# Designing a minibinder for response regulator rcp1

The target is response regulator rcp1 from Sediminibacterium soli, possibly a single domain of it.

Target sequence: MNLNDVEILLVEDNDTDAELIKFSLEKNNMAKNLVRLKDGEDALEFIFATGKFEDARDITCPPKLILLDIGMPKVNGLEVLQRIKCMPLTRAIPVVILTSSKEDHDVQQCYNLGGNSYVVKPVNFKEFADTIKEIAYYWLFVNQAVSLEKVYLI

Starting binder: PEELLRENDRLAARAKEQAGSPELLALFAKHRELIRNIETVDADDVFDHKADTIDLMFELKDQGKISDELILDTVIHFRRVYAVAQAAQAARNQ

The two are predicted to dock like this:
């Protein structure tokens, strides 16, 4: 897969949740250009086209959607969100927080850091799959993405 | 398809050993039937039935009866079966 063609970046360390998200997207043919990364350090390297992804990715070819779990133990998902939204080249990438936390302070903190949407993982898988379908459909097919190549050609 | 049947039987045996839930074992038996008929099944029905099974497995996990590893291995298997059902359905619709 050409990593410049990735449409969905999934940042999720729970293997079962990652498999369920992939299963939900496969039902709707939205999984073809998905990359899953298990930790925030790899996610930052992917998004910024650094480290192990330096020769494989062009930072001006961002994913159309980032699905980010804020509960990852090694790198706080809030730190990943903050880093993405602080930089001009990456701040326009839609970041949807997908997490089990219902806490008001988690919700407010994600929006204060520039998160585009905060979605609580449904417990029931059928509802989970419908939720994933709705998120992916909107950001892949309804949302208008920014073209960074034209901005930086000058 | 013979590999998919073997994996289904392996998972069913693990489920029986951990929980012995008659409802879960009946669902694995139905999954076995879906695999045997993979060339003709409706892929949406395959997905819906597997979703029902996943929900039951999470209920059993919350009761402490089955492991996270069994759920993960089952979801991986279900994705493989679903991919085969989708490919077979796409071939029929050409």
């Amino acid at each position: 897969m050409n990593l410049n063609d990735v449409e969905i970046l999934l940042v999720e360390d729970n293997d079962t949740d990652a498999e369920l998200i992939k299963f939900s997207l496969e039902k709707n043919n939205m999984a073809k250009n998905l990359v899953r990364l298990k930790d925030g350090e790899d996610a930052l390297e992917f998004i910024f086209a650094t480290g192990k992804f330096e020769d494989a990715r062009d930072i001006t070819c961002p994913p159309k959607l980032i699905l980010l779990d804020i509960g990852m133990p090694k790198v706080n998902g809030l730190e990943v969100l903050q880093r993405i939204k602080c930089m001009p080249l990456t701040r326009a990438i839609p970041v949807v927080i997908l997490t089990s936390s219902k806490e008001d302070h988690d919700v407010q903190q994600c929006y204060n850091l520039g998160g585009n949407s905060y979605v609580v993982k449904p417990v029931n898988f059928k509802e989970f799959a419908d939720t994933i379908k709705e998120i992916a459909y909107y950001w892949l097919f309804v949302n208008q993405a920014v073209s960074l190549e034209k901005v930086y050609l000058i | 398809p013979e590999e998919l049947l073997r994996e289904n039987d392996r998972l069913a045996a693990r489920a029986k050993e951990q929980a012995g839930s008659p409802e879960l074992l009946a669902l694995f038996a139905k999954h076995r039937e879906l695999i045997r008929n993979i060339e003709t099944v409706d892929a949406d029905d395959v997905f819906d039935h597997k979703a029902d099974t996943i929900d039951l497995m999470f209920e059993l996990k919350d009761q402490g009866k089955i492991s996270d590893e069994l759920i993960l291995d089952t979801v991986i298997h279900f994705r493989r079966v679903y991919a085969v059902a989708q490919a077979a359905q796409a071939a029929r619709n050409q």

Every structure and binding outcome here is a computed prediction, not a measurement.

## Facing the target's Asp15 to Lys27

Trial 1 is L72D, in binder helix 4, where Leu72 rests against target Asp15 and Glu19. Would you keep it or drop it?

Prediction: Drop it; binding suffers badly. Asp72 leaves both residues and hydrogen bonds to target Thr16 instead. Its negative charge is probably unwelcome beside two acidic side chains.

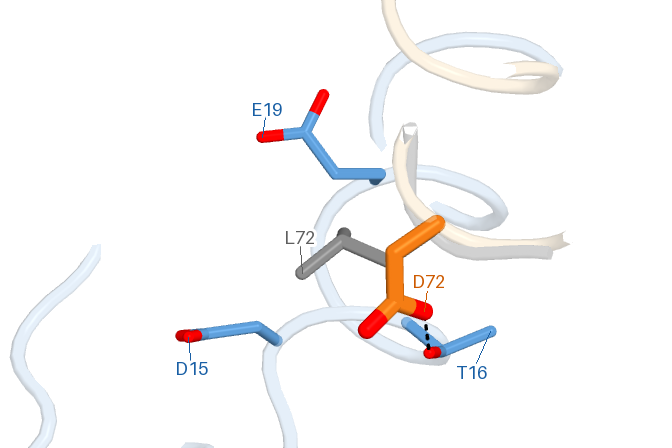
L72D near target Asp15, Thr16 and Glu19, with the old side chain gray, the new one orange and the target's residues blue. Each close-up shows one of several predicted models, with close polar atoms joined by dashes; the text counts only contacts that most of the models share.

Trial 2 introduces D55L/R79Y. In helix 3, binder Asp55 hydrogen bonds to target Asn124 and the Phe125 backbone. In helix 4, Arg79 lies against target Glu19, Lys22 and Phe23, forming salt bridges with Glu19 and Glu26. What happens to binding?

Prediction: It falls sharply, and the binder cannot be placed reliably. Leucine's side chain cannot hydrogen bond and tyrosine cannot replace the salt bridges, so either substitution could be responsible.

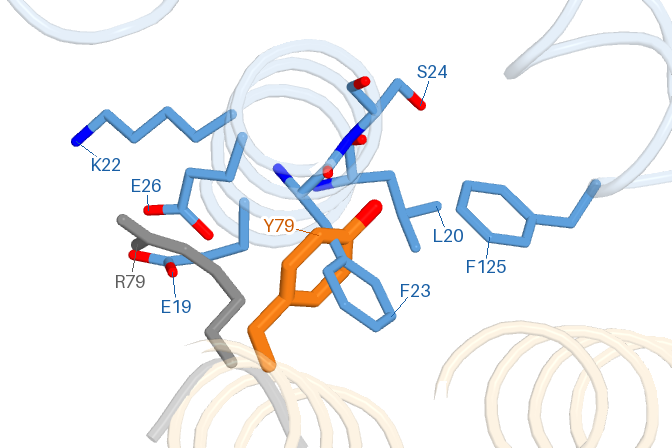
R79Y laid onto the earlier pose, near target Glu19, Lys22, Phe23 and Glu26.

Trial 3 is P1N/Y82F. Binder Pro1 has no lasting target contact, while Tyr82, in helix 4, leans on target Phe23, Glu26 and Lys27. Is this bad news for binding?

Prediction: No, it is good news, and both substitutions enter the best design so far. Phe82 has the same partners and Asn1 has none, so the contacts do not explain the gain. The ring's hydroxyl seems dispensable, but neither substitution can be credited alone.

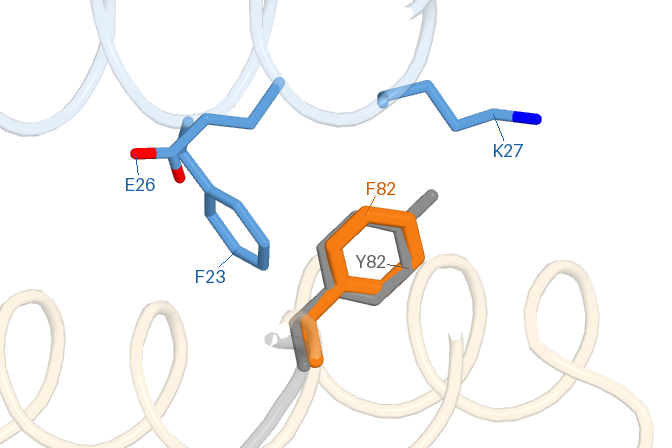
Y82F beside target Phe23, Glu26 and Lys27.

## Around the target's Phe23 and Phe125

Trial 4 makes A51Y/I71M. Binder Ala51, in helix 3, nestles against target Phe125 and Lys126, and Ile71, in helix 4, only grazes target Thr16. Is this variant worth keeping?

Prediction: No; binding is much weaker. Both new residues keep the old partners, but binder Asp52 loses its salt bridge to target Lys126, and binder Gln86 its hydrogen bond to the target's Glu26 backbone. Tyrosine may crowd a space suited to alanine, though methionine could contribute.

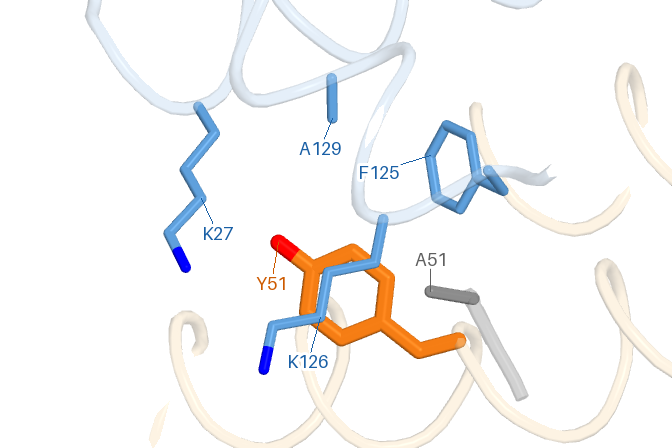
A51Y among target Lys27, Phe125, Lys126 and Ala129.

Trial 5 introduces F78L in helix 4, where binder Phe78 meets target Phe23. How does binding respond?

Prediction: It decreases steeply. Leu78 has no consistent target contact, and a salt bridge between binder Asp44 and target Lys27 also disappears. Leucine is hydrophobic too, but apparently lacks the reach of an aromatic ring.

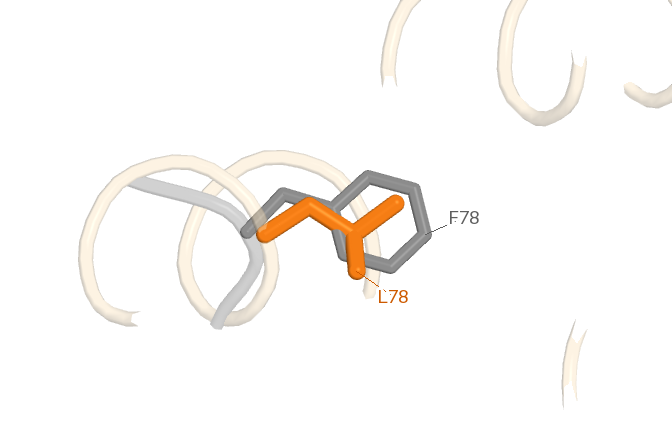
F78L with the old binder laid onto the new pose, and no target residue near enough to draw.

Trial 6 is R79F alone, replacing the binder arginine that bridges target Glu19 and Glu26 and sits close to the like charge of Lys22. Does this hurt binding?

Prediction: Yes, severely, and no dependable pose emerges. Pairing with the two glutamates probably matters far more than any repulsion from Lys22, and a neutral ring cannot supply that pairing.

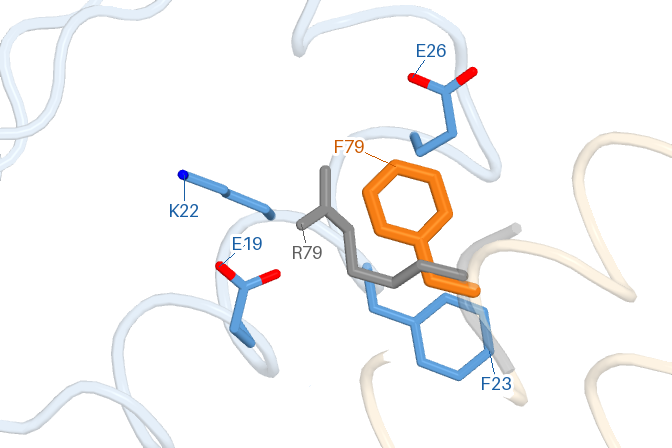
R79F with target Glu19, Lys22, Phe23 and Glu26.

Trial 7 combines A51G/R79Y, changing the binder's alanine against target Phe125 and Lys126 and its arginine between the target glutamates. Keep it or drop it?

Prediction: Drop it; binding suffers greatly and the pose is uncertain. Given trial 6, losing the arginine could be explanation enough. Glycine removes a methyl group and tends to loosen helices, but its share is unknown.

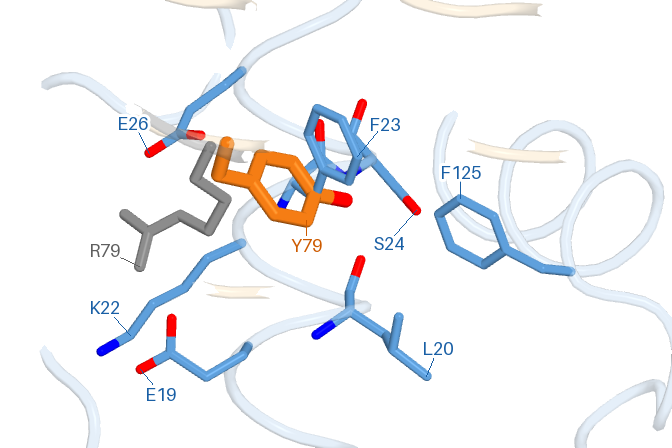
R79Y laid onto the earlier pose, facing target Glu19, Lys22, Phe23 and Glu26.

Trial 8 introduces F78Y, adding a hydroxyl to the binder ring that touches target Phe23. What happens to binding?

Prediction: It stays about where it was, so Phe78 remains. Tyr78 still meets Phe23. Set beside the leucine result, this suggests that the position needs a ring and can tolerate a hydroxyl.

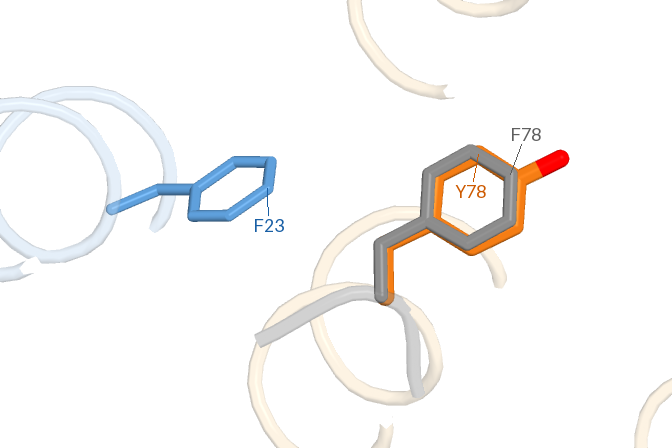
F78Y next to target Phe23.

Trial 9 is I76Y, in helix 4, where binder Ile76 lies against target Glu19. Is that bad news?

Prediction: Yes, binding is far weaker. Tyr76 finds no stable partner and the binder shifts. Its Phe47 leaves target Phe23 and Lys27, and its Asp44 loses Lys27. New salt bridges, from binder Lys50 to target Glu26 and binder Asp55 to target Lys27, do not compensate. The larger side chain probably cannot fit the original arrangement.

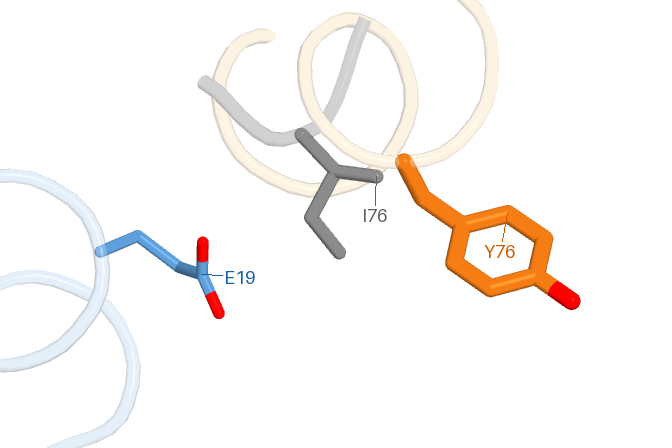
I76Y and target Glu19.

## Helix 3 and its neighbours

Trial 10 makes D55N. Binder Asp55 hydrogen bonds to target Asn124 and the Phe125 backbone, and also presses on Phe125. Would you keep this substitution?

Prediction: Keep it; binding improves, and Asn55 joins the best design so far. It retains the backbone hydrogen bond and now rests against Asn124 without bonding to it. A neutral amide may be easier to bury here than a charge, although the contacts alone show no obvious gain.

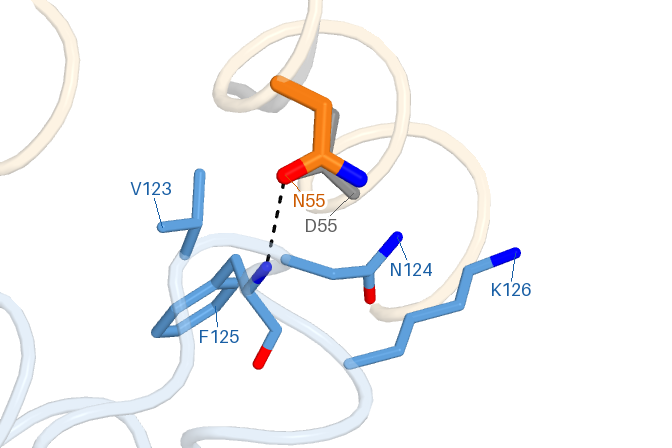
D55N beside target Val123, Asn124, Phe125 and Lys126.

Trial 11 introduces A51Y/F82I. Binder Ala51 contacts target Phe125 and Lys126, and Phe82 now touches target Phe23 and Lys27. Which way does binding move?

Prediction: Far down, with no trustworthy pose. Both variants carrying Tyr51 fare poorly, which is consistent with crowding, but neither isolates it. Isoleucine also removes the ring at position 82.

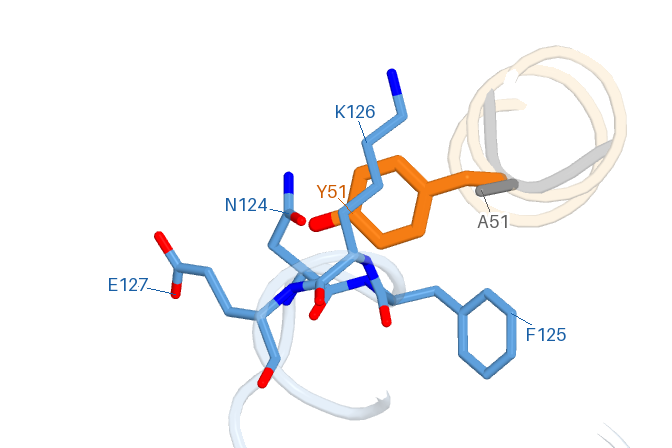
A51Y laid onto the earlier pose, near target Asn124, Phe125, Lys126 and Glu127.

Trial 12 is K50P/I54S, both in helix 3. Binder Lys50 lies along target Phe23, and Ile54 touches target Leu20, Phe23 and Phe125. Does binding suffer?

Prediction: Yes, heavily, and the binder's position is unresolved. Proline can break a helix, while small, polar serine would leave a hydrophobic patch poorly covered. Either could account for the loss.

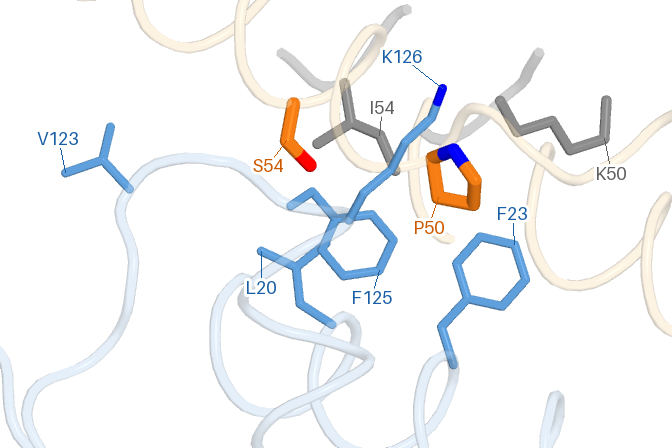
K50P/I54S laid onto the earlier pose, with target Leu20, Phe23, Val123, Phe125 and Lys126.

## Along both helices, from Asp44 to Gln86

Trial 13 makes D44E in helix 3, lengthening the binder side chain that forms a salt bridge with target Lys27. Keep it or drop it?

Prediction: Either way; binding hardly shifts, and Asp44 stays. Glu44 makes the same salt bridge, probably because a flexible lysine can meet an acid of either length.

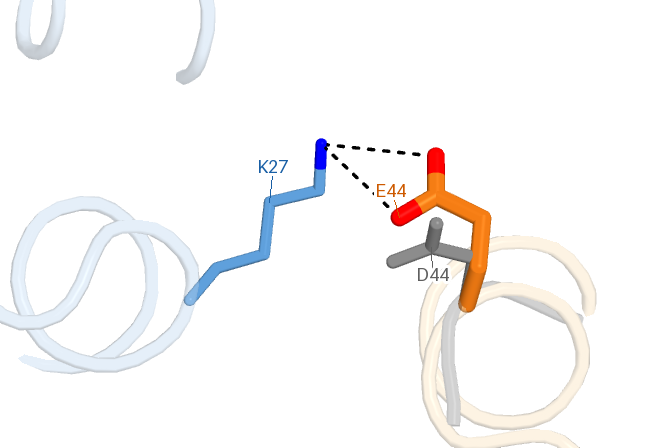
D44E with target Lys27.

Trial 14 introduces D48F/L72F. Binder Asp48, in helix 3, just brushes target Lys126, while Leu72 rests on target Asp15 and Glu19. What becomes of binding?

Prediction: It drops a long way, and no reliable pose is found. One ring removes a negative charge near a lysine and the other may be too bulky for leucine's place, but their effects cannot be separated.

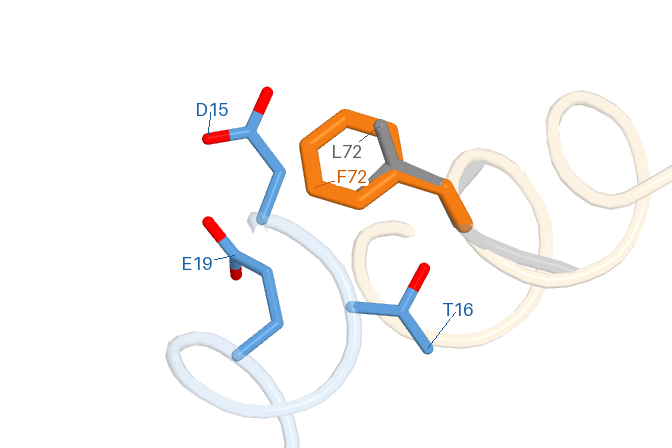
L72F laid onto the earlier pose, near target Asp15, Thr16 and Glu19.

Trial 15 is Q86K, in helix 4, where binder Gln86 now only skims target Glu26, Lys27 and Asn29. Is this bad news for binding?

Prediction: Neither good nor bad, so Gln86 is retained. Lys86 hydrogen bonds to Asn29 and the Glu26 backbone. Such bonds at the rim may merely replace bonds to water.

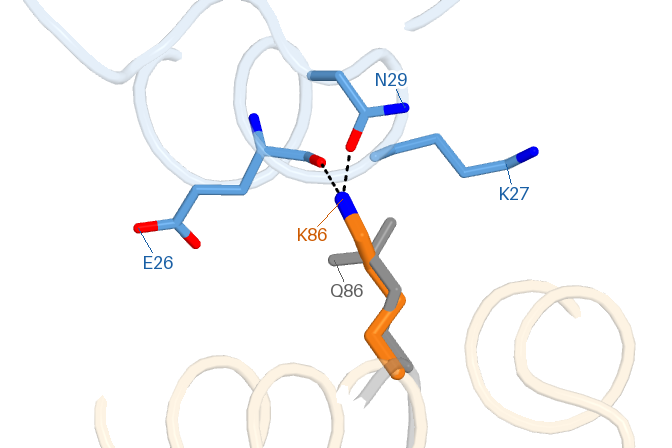
Q86K beside target Glu26, Lys27 and Asn29.

Trial 16 combines F47R/Q86W. Binder Phe47, in helix 3, sits among target Phe23, Lys27, Phe125 and Ala129, while Gln86 lightly touches the rim. Would you keep the pair?

Prediction: Drop it; binding is much worse and the pose is undetermined. Arginine would put a positive charge in a largely hydrophobic site beside Lys27. That seems the likelier cause, though tryptophan's bulk is not ruled out.

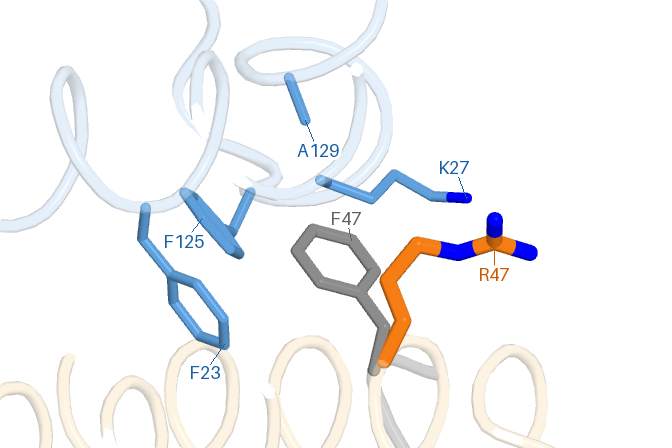
F47R laid onto the earlier pose, among target Phe23, Lys27, Phe125 and Ala129.

## The interface as a whole

The best design overall comes from trial 10 and carries P1N/D55N/Y82F. It has a confidently modelled interface and is predicted to bind far better than the starting design.

Final binder: NEELLRENDRLAARAKEQAGSPELLALFAKHRELIRNIETVDADDVFDHKADTINLMFELKDQGKISDELILDTVIHFRRVFAVAQAAQAARNQ

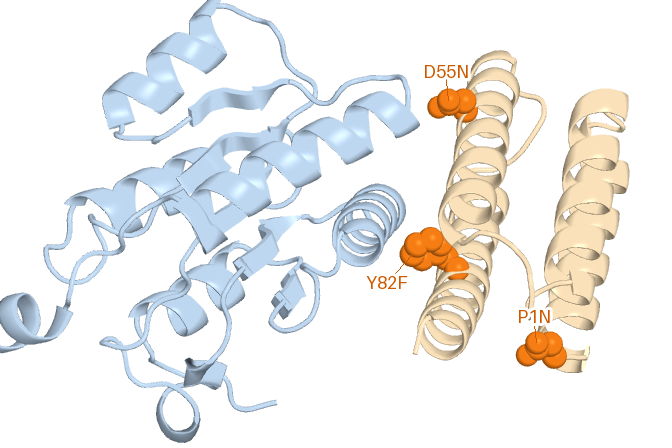
The final complex, with the target pale blue, the binder pale orange and side chains that differ from the start as orange spheres.

The predictions favor hydrophobic cover for target Leu20, Phe23 and Phe125. In this design it comes from binder Phe47, Ala51, Ile54, Phe58, Val75 and the rings at 78 and 82. Position 78 accepts phenylalanine or tyrosine, while Leu72 and Ile76 provide compact packing near target Glu19.

Around that patch, they favor binder Arg79 between target Glu19 and Glu26, and neutral Asn55 at the target's Phe125 backbone. Either acid at binder position 44 pairs with target Lys27, and binder Asp52 pairs with target Lys126. Position 86 tolerates glutamine or lysine.

The clearest things to avoid in the binder are aspartate at 72, tyrosine at 76, leucine at 78 and an aromatic ring in place of Arg79. Paired substitutions also suggest, less certainly, avoiding bulk at 51, proline within helix 3, and polar or charged side chains at 47 and 54.